Side-chain replacements in a minibinder for signal peptidase I

An arginine on a strand of signal peptidase I offers a binder both a charged side chain and a backbone open to hydrogen bonding. The target here is the enzyme from Pseudomonadota, possibly a single domain of it, and the binder has 66 residues.

Target sequence: MTTDDEDTPERKTTWREHAVEWAKTIAGAFLAYLAFTTVAFANYRIPSESMVPHLEVGDRVVVSKFAYGYSRFSLPLNLGFMLPRSQHRFLERLPRRGDVAVFIHPRTGIVMIKRAIGLPGDTIEVRGGALWINGEAAATTEPVLLMRERYQQGREWARRSEETLPNGYTHSVHDLAPDEPLDEFGPFVVPAGHIFFMGDNRDNSLDSRWDGMGSVPVENLIGRAEIVYATRSCSGNPTLSCPMDRWMQPLHH

Starting binder: LSYREKVRLHRDEMEAYRQFRIAHHERQRERDAANGIPPTPDQTAYDEQLEAPTFDADEDDENQAF

A model of the two together, with the target as the first chain:
């Protein structure tokens, strides 16, 4: 009397079934990893000087797409046009004051990177180049005059100071001259659902102070810039960050 | 709009801002000259910078953040 347990064909298919199941599991895990990383992060090259000294021309940054939630602009392949417009984001979180955020320009549709300065309901002013938020001046240190090398543009004098926002976040700013046209701005009340952005290179930044841009709807946010993962060589000027000093550097404290 | 057109519009907007800055400084120099006020060293260095291009964009690279 023989039993089904002695059937050779079932024994052979059992170990092959285990191998196939492991292969499917590994492939499935790898595909899930790829899908997650593609949805969670983006990378961008920086072609402008508006965020000097934090970002230089030719820097490459990693952006967390999940930092502020998701909108129709978060979808790949511009598929967001298939979704209704919304004043809010899925799993919405507003930027903190001082976040470096990437967003869609509200008029031109170009991708921008600037520092979040004004949150909904804030009153923003600039008086003599000094930032005022809700009637309080942002504390600034005395400017240090330094020479910096511009990408393919020679050298420029810059006045670097440290600006402290109302939440205690401190960052460097550059001011090229004391009497720039956007050294006077406001008062401007940031609308609900909008963020007011400024570049760190205050006199060489086209940002929310400019009539052509204004404040940015939160729907237009792409994400928060987290780290510089590649940068261009900075030769010839010891006052500039060199690629090795800036490689894999976090953009937030 | 195509990506190249978006980059071109941004470049045009940056140029409009540059011209606005130049006109502003020209008005300031005229007022200062009328009052006998000479340009400062910082102002002279700044004037030398106003003629420089403002960014380096690859019109085909859609992974740029201005």
């Amino acid at each position: 009397m023989t039993t089904d347990d002695e059937d050779t064909p079932e024994r052979k298919t059992t170990w092959r079934e285990h191998a196939v199941e492991w292969a499917k599991t590994i492939a499935g895990a790898f595909l899930a990893y790829l899908a997650f990383t593609t949805v969670a992060f983006a990378n961008y090259r920086i072609p402008s000087e508006s965020m000097v000294p934090h970002l230089e021309v030719g820097d490459r940054v990693v952006v967390s797409k999940f930092a502020y939630g998701y909108s129709r602009f978060s979808l790949p392949l511009n598929l967001g046009f298939m979704l209704p417009r919304s004043q809010h984001r899925f799993l919405e979180r507003l930027p903190r004051r001082g976040d470096v955020a990437v967003f869609i320009h509200p008029r031109t549709g170009i991708v921008m990177i600037k520092r979040a300065i004004g949150l909904p309901g804030d009153t923003i002013e600039v008086r003599g180049g000094a930032l005022w938020i809700n009637g309080e001046a942002a504390a600034t240190t005395e400017p240090v005059l330094l020479m910096r090398e511009r990408y393919q543009q020679g050298r420029e004098w810059a006045r670097r100071s440290e600006e402290t926002l109302p939440n205690g976040y401190t960052h460097s700013v550059h001011d090229l001259a004391p009497d720039e046209p956007l050294d006077e701005f406001g008062p401007f009340v940031v609308p609900a659902g909008h963020i007011f952005f400024m570049g760190d290179n205050r006199d060489n930044s086209l940002d929310s102070r400019w009539d052509g841009m204004g404040s940015v709807p939160v729907e237009n946010l792409i994400g928060r810039a987290e780290i510089v993962y590649a940068t261009r060589s900075c030769s010839g000027n010891p006052t500039l960050s060199c690629p090795m000093d800036r490689w894999m550097q976090p953009l937030h404290h | 709009l195509s990506y190249r057109e978006k980059v071109r519009l941004h470049r045009d907007e940056m140029e409009a801002y540059r011209q606005f800055r130049i006109a502003h400084h020209e008005r300031q120099r005229e007022r200062d000259a009328a009052n006998g006020i000479p340009p400062t060293p910082d102002q002279t260095a700044y004037d030398e910078q106003l003629e420089a291009p403002t960014f380096d964009a690859d019109e085909d690279d859609e992974n740029q953040a201005f």

That arginine, the target's Arg45, meets the binder's C-terminal loop. The binder's first helix runs across target Ile110, Leu206, Trp210 and Pro181, and its second lies by target Trp157 and Leu176. All structures and effects on binding are computed, not measured. Each variant is ranked against the reference, the best design up to that point.

Trial 1 makes the replacement Tyr46Trp in the second helix, where the tyrosine rests against target Leu176 and Ala177 and hydrogen-bonds to Glu180. Predicted affinity is about the same, so the tyrosine stays. The tryptophan reaches target Trp157, Arg159 and Pro178 but lacks the hydrogen bond, and gain and loss may cancel.

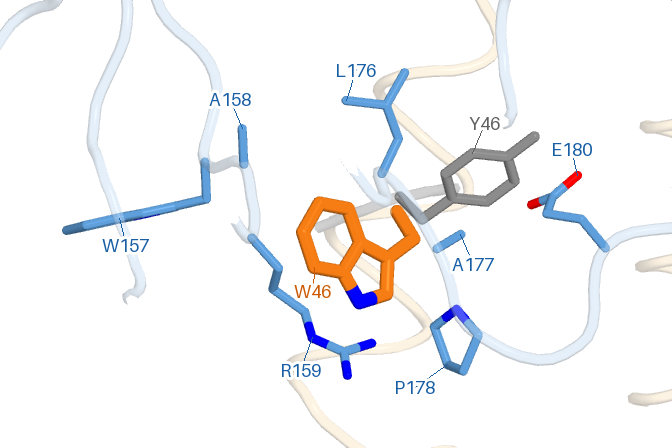
Tyr46Trp, with the old side chain in gray, the new one in orange, and target residues including Trp157, Leu176 and Glu180 in blue. Here and below, any dashes link polar atoms that lie close in one sampled model; a bond that most other predictions lack is treated as absent in the text.

Trial 2 tests Gln28Asp in the first helix, at a glutamine that only grazes target Asp179. Computed binding hardly moves. The new carboxylate lies near the like charge of Asp179, a repulsion that solvent perhaps softens at this edge of the interface.

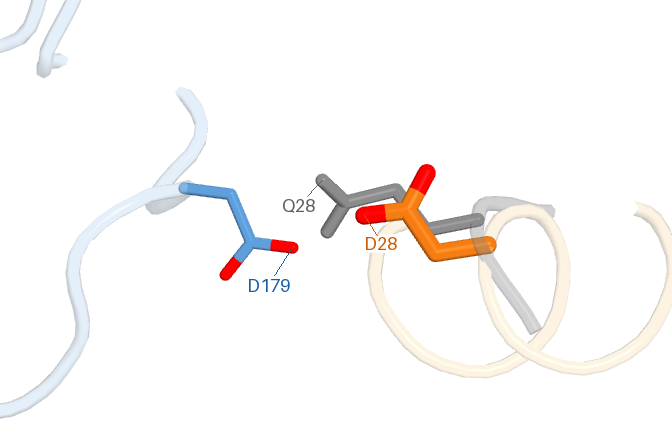
Gln28Asp beside target Asp179.

Trial 3 combines Ala45Leu and Pro53Lys. The alanine, in the second helix, touches target Trp157, while the loop proline contacts target Gln153 and hydrogen-bonds through its backbone to Arg150. The pair leaves predicted affinity essentially unchanged. The leucine finds no new partner, and the lysine meets target Asn204 but brings a positive charge close to Arg150. Their separate effects are unknown.

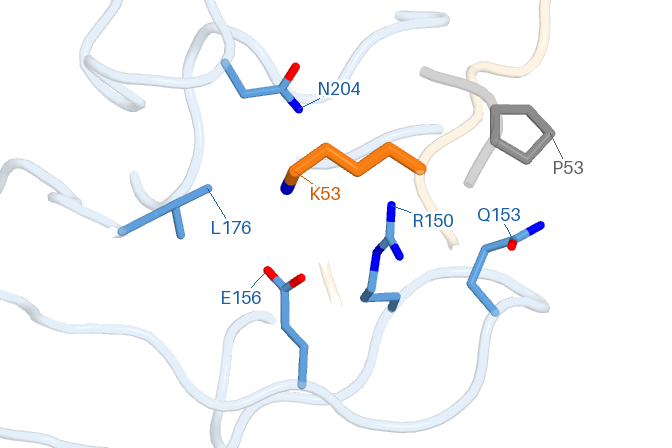
Pro53Lys among target Arg150, Gln153 and Asn204.

In trial 4, His24Trp replaces a first-helix histidine that lies against target Glu180 and Pro181 and hydrogen-bonds to the backbone of Asp179. Computed binding stays level. The tryptophan covers the same residues without that bond, so its broader ring probably just repays the loss.

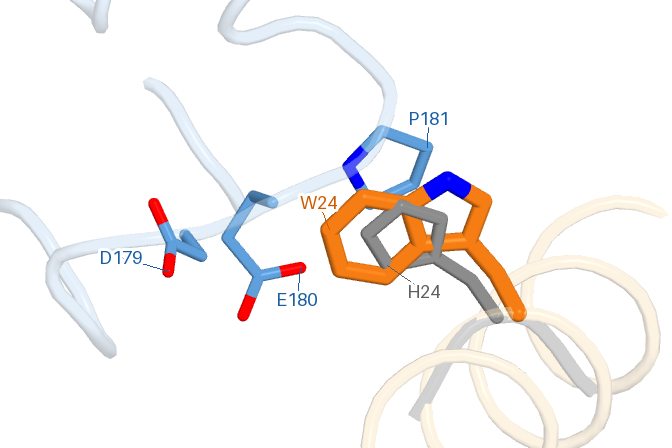
His24Trp with target Asp179, Glu180 and Pro181.

Trial 5, Asn63Trp, alters a loop residue whose backbone pairs with that of target Arg45. There is no appreciable change in predicted affinity. The pairing survives and the indole adds contact with target Tyr44, which suggests that the main chain matters most here.

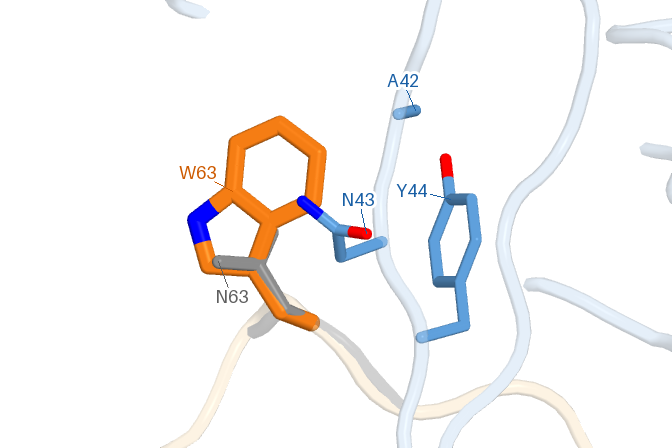
Asn63Trp next to target Ala42, Asn43 and Tyr44.

Trial 6 introduces Asp42Leu in the second helix, where the aspartate scarcely reaches target Leu145 and Arg159. Predicted affinity increases, and this variant succeeds the starting design as the reference. The leucine settles against target Leu145 and Trp157. These nonpolar side chains likely suit a hydrocarbon neighbor better than a carboxylate, which is costly to strip of water.

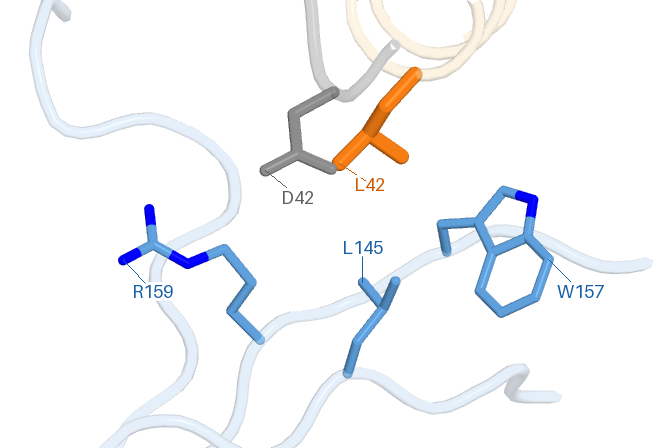
Asp42Leu with target Leu145, Trp157 and Arg159.

Trial 7 reverses a loop charge with Asp56Lys. The aspartate forms a salt bridge with target Arg45, hydrogen-bonds through its backbone to Arg45 and Pro47, and touches Tyr151. Computed binding holds steady, and the reference stands. The lysine has no lasting target contact, but others appear, including binder Phe55 against target Val57. The loop may compensate by rearranging.

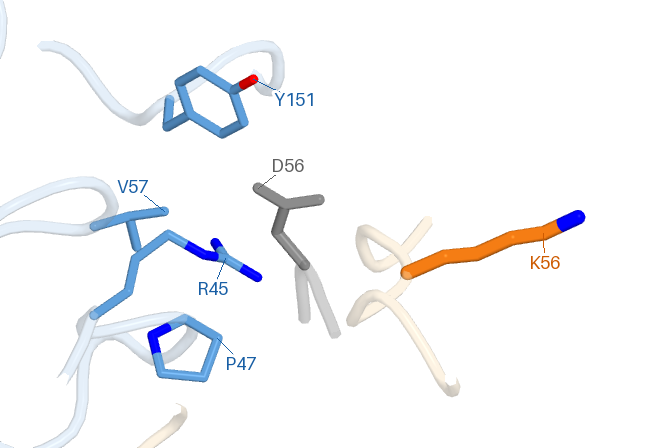
Asp56Lys with target Arg45, Pro47, Val57 and Tyr151.

Trial 8 places Met14Trp in the first helix, where the methionine leans on target Leu206. Predicted affinity remains much as it was. The tryptophan extends the contact to target Asn204 and Ser205, and hydrogen bonds appear elsewhere. The contacts do not explain why these additions bring no benefit.

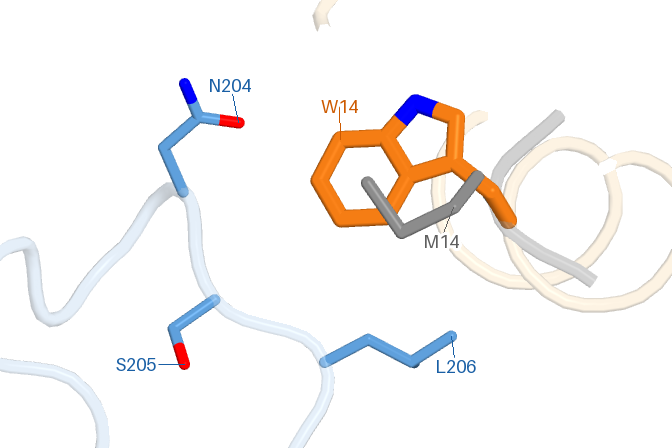
Met14Trp alongside target Asn204, Ser205 and Leu206.

Trial 9, Phe20Tyr, adds a hydroxyl to a first-helix ring that sits on target Pro181. The effect on computed binding is negligible. The tyrosine keeps that contact and makes no hydrogen bond to the target, so the ring is presumably the useful part.

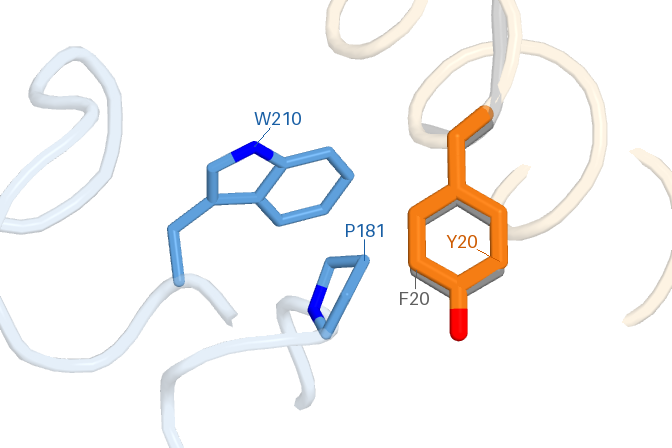
Phe20Tyr near target Pro181 and Trp210.

Trial 10 pairs Arg31Lys, at a first-helix position with no persistent target contact, with Asp56Ala, at the salt bridge to target Arg45. Predicted affinity is comparable to that of the reference. The lysine stays clear of the target, while the alanine loses the salt bridge but keeps the backbone bonds and the contact with target Tyr151. Together with trial 7, this implies that the negative charge is dispensable.

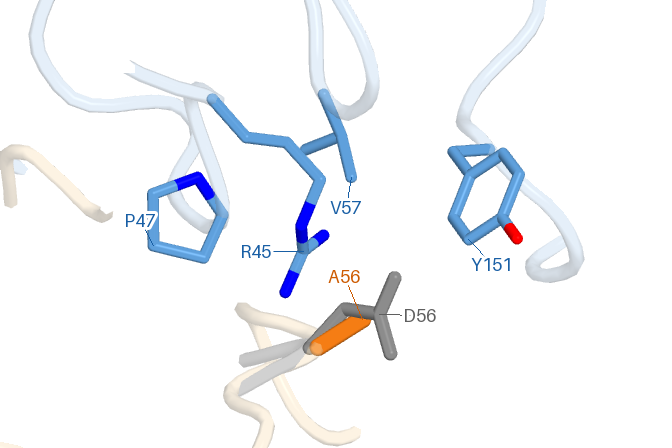
Asp56Ala with target Arg45, Pro47 and Tyr151.

Trial 11 makes Ala57Tyr in the loop, where the alanine just brushes target Arg45 and Pro47. Computed binding goes up, and Tyr57 joins Leu42 in the reference. The tyrosine lies against target Pro47, and binder Phe55 gains contact with target Glu49 and Tyr151, while binder Asp56 gives up its salt bridge and backbone bonds. Aromatic rings often pair well with proline, and the new packing plausibly outweighs the polar losses.

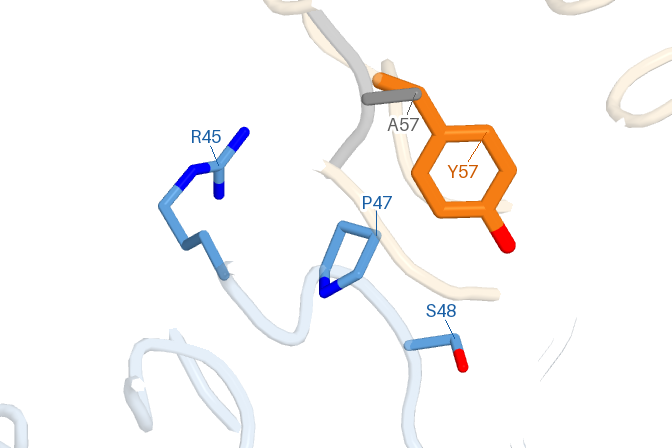
Ala57Tyr with target Arg45, Pro47 and Ser48.

Trial 12 tests Ala65Gln near the binder's C-terminus. The alanine touches target Tyr44 and Ile113, and its backbone pairs with that of Arg45. Predicted affinity decreases sharply, so the alanine is retained. The glutamine finds no stable contact, binder Asn63 and Gln64 lose their hydrogen bonds to target Arg45, and binder Tyr57 now meets target Ile110 and Val111. A space that fits a methyl group probably cannot take a longer, polar side chain, and the tail is displaced.

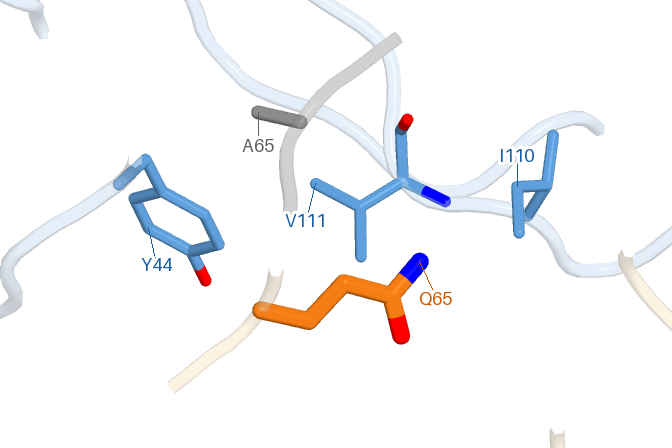
Ala65Gln, with the old binder overlaid on the new pose, near target Tyr44, Ile110 and Val111.

In trial 13, Thr54Tyr replaces a loop threonine in marginal contact with target Gln153. Computed binding shows little difference, and the threonine stays. The tyrosine touches target Glu49, Val57, Arg150 and Gln153 and hydrogen-bonds to Arg232, and binder Asp56 regains its bonds. However, binder Pro53 and Phe55 lose contacts, so the loop seems to trade one arrangement for another of similar worth.

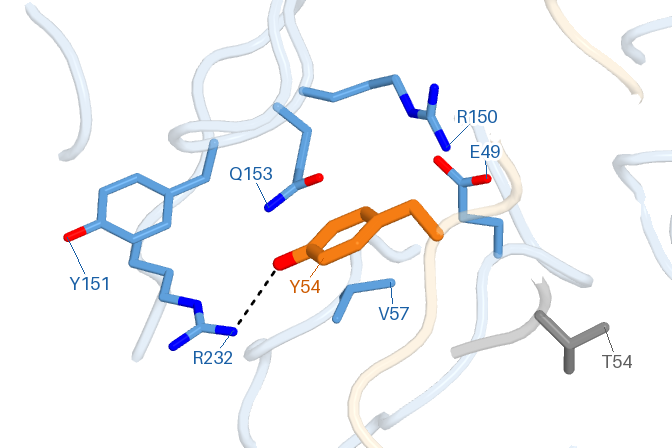
Thr54Tyr, with the old binder overlaid on the new pose, among target Glu49, Arg150, Gln153 and Arg232.

Trial 14 combines Glu13Ala with Tyr46Trp. The first-helix glutamate touches target Leu206 and hydrogen-bonds to Trp210. The tyrosine now contacts target Trp157, Leu176 and Ala177 and bonds to the Leu176 backbone. With this pair, predicted affinity increases, and both replacements are carried forward. The alanine rests on target Trp210, while the tryptophan spans target Arg159, Leu176, Ala177 and Pro178 and hydrogen-bonds to the Trp157 backbone. Removing a charge beside nonpolar residues may help, or the indole may fit better now that binder Leu42 is present. Tyr46Trp alone was neutral, but in a different background, so neither replacement can be given the credit.

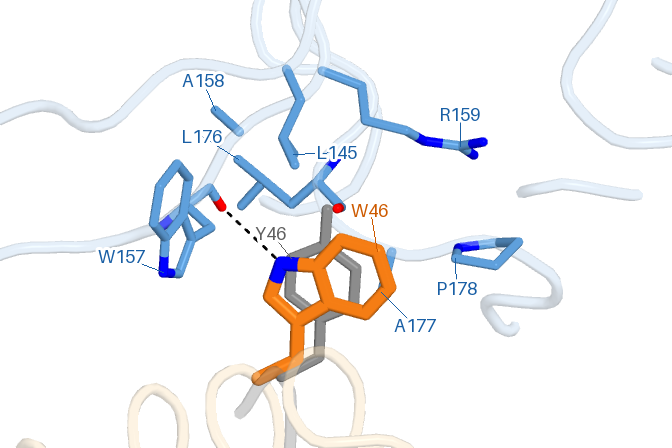
Tyr46Trp with target Trp157, Arg159, Leu176, Ala177 and Pro178.

Trial 15 makes Pro53Gln in the loop, where the proline backbone now hydrogen-bonds to target Gln153. Computed binding goes up, making this variant the reference. The glutamine hydrogen-bonds to target Asn204, binder Thr54 takes over the bonding to target Gln153, and binder Val7 meets target Ile110. A neutral amide can apparently reach Asn204 without the repulsion from target Arg150 that lysine may have met in trial 3, although that lysine was never tested alone.

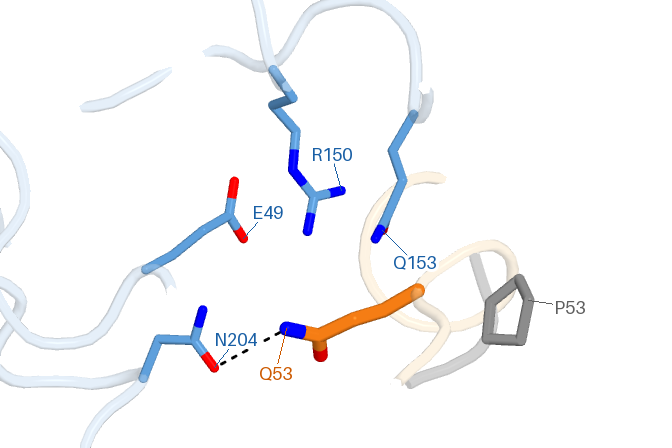
Pro53Gln with target Glu49, Arg150, Gln153 and Asn204.

The best design of the series carries Glu13Ala, Asp42Leu, Tyr46Trp, Pro53Gln and Ala57Tyr. Its predicted affinity is far higher than that of the starting binder, and its interface is modelled with confidence.

Final binder: LSYREKVRLHRDAMEAYRQFRIAHHERQRERDAANGIPPTPLQTAWDEQLEAQTFDYDEDDENQAF

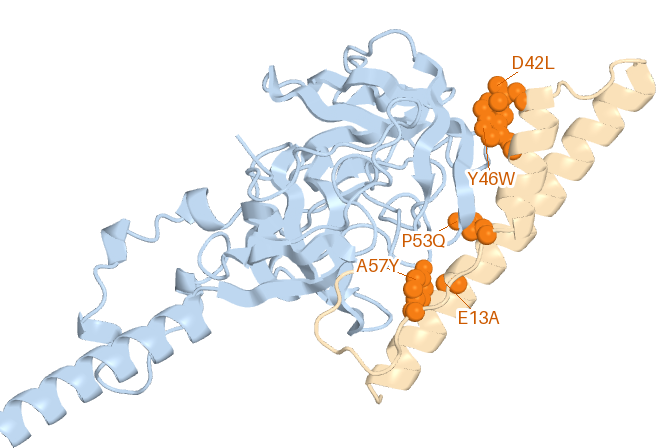
The whole final complex, with the target in pale blue, the binder in pale orange, and side chains that differ from the start as orange spheres.

Against this target, the predictions favor a tail that pairs its backbone with the target's strands, through binder positions 63 and 65 at Arg45 and position 66 at Val111 and Ile113, with a small side chain at 65. Earlier in the loop, they favor an aromatic ring at 57 against target Pro47 and a neutral hydrogen-bonding side chain at 53 toward target Asn204. On the second helix, they favor a hydrophobic residue at 42 for target Leu145 and Trp157. Tryptophan at 46 and alanine at 13 are supported as a pair. The first helix presents the rings of Tyr17 and Phe20 to target Pro181 and the charge of Arg21 to target Glu180, although positions 17 and 21 are untested.

The main thing to avoid, on the evidence of glutamine, is a long polar side chain at binder position 65. Larger side chains at 14, 20, 24, 54 and 63 bring no predicted gain, nor do variants that set like charges beside target Asp179 or Arg150, and the salt bridge from binder position 56 need not be preserved.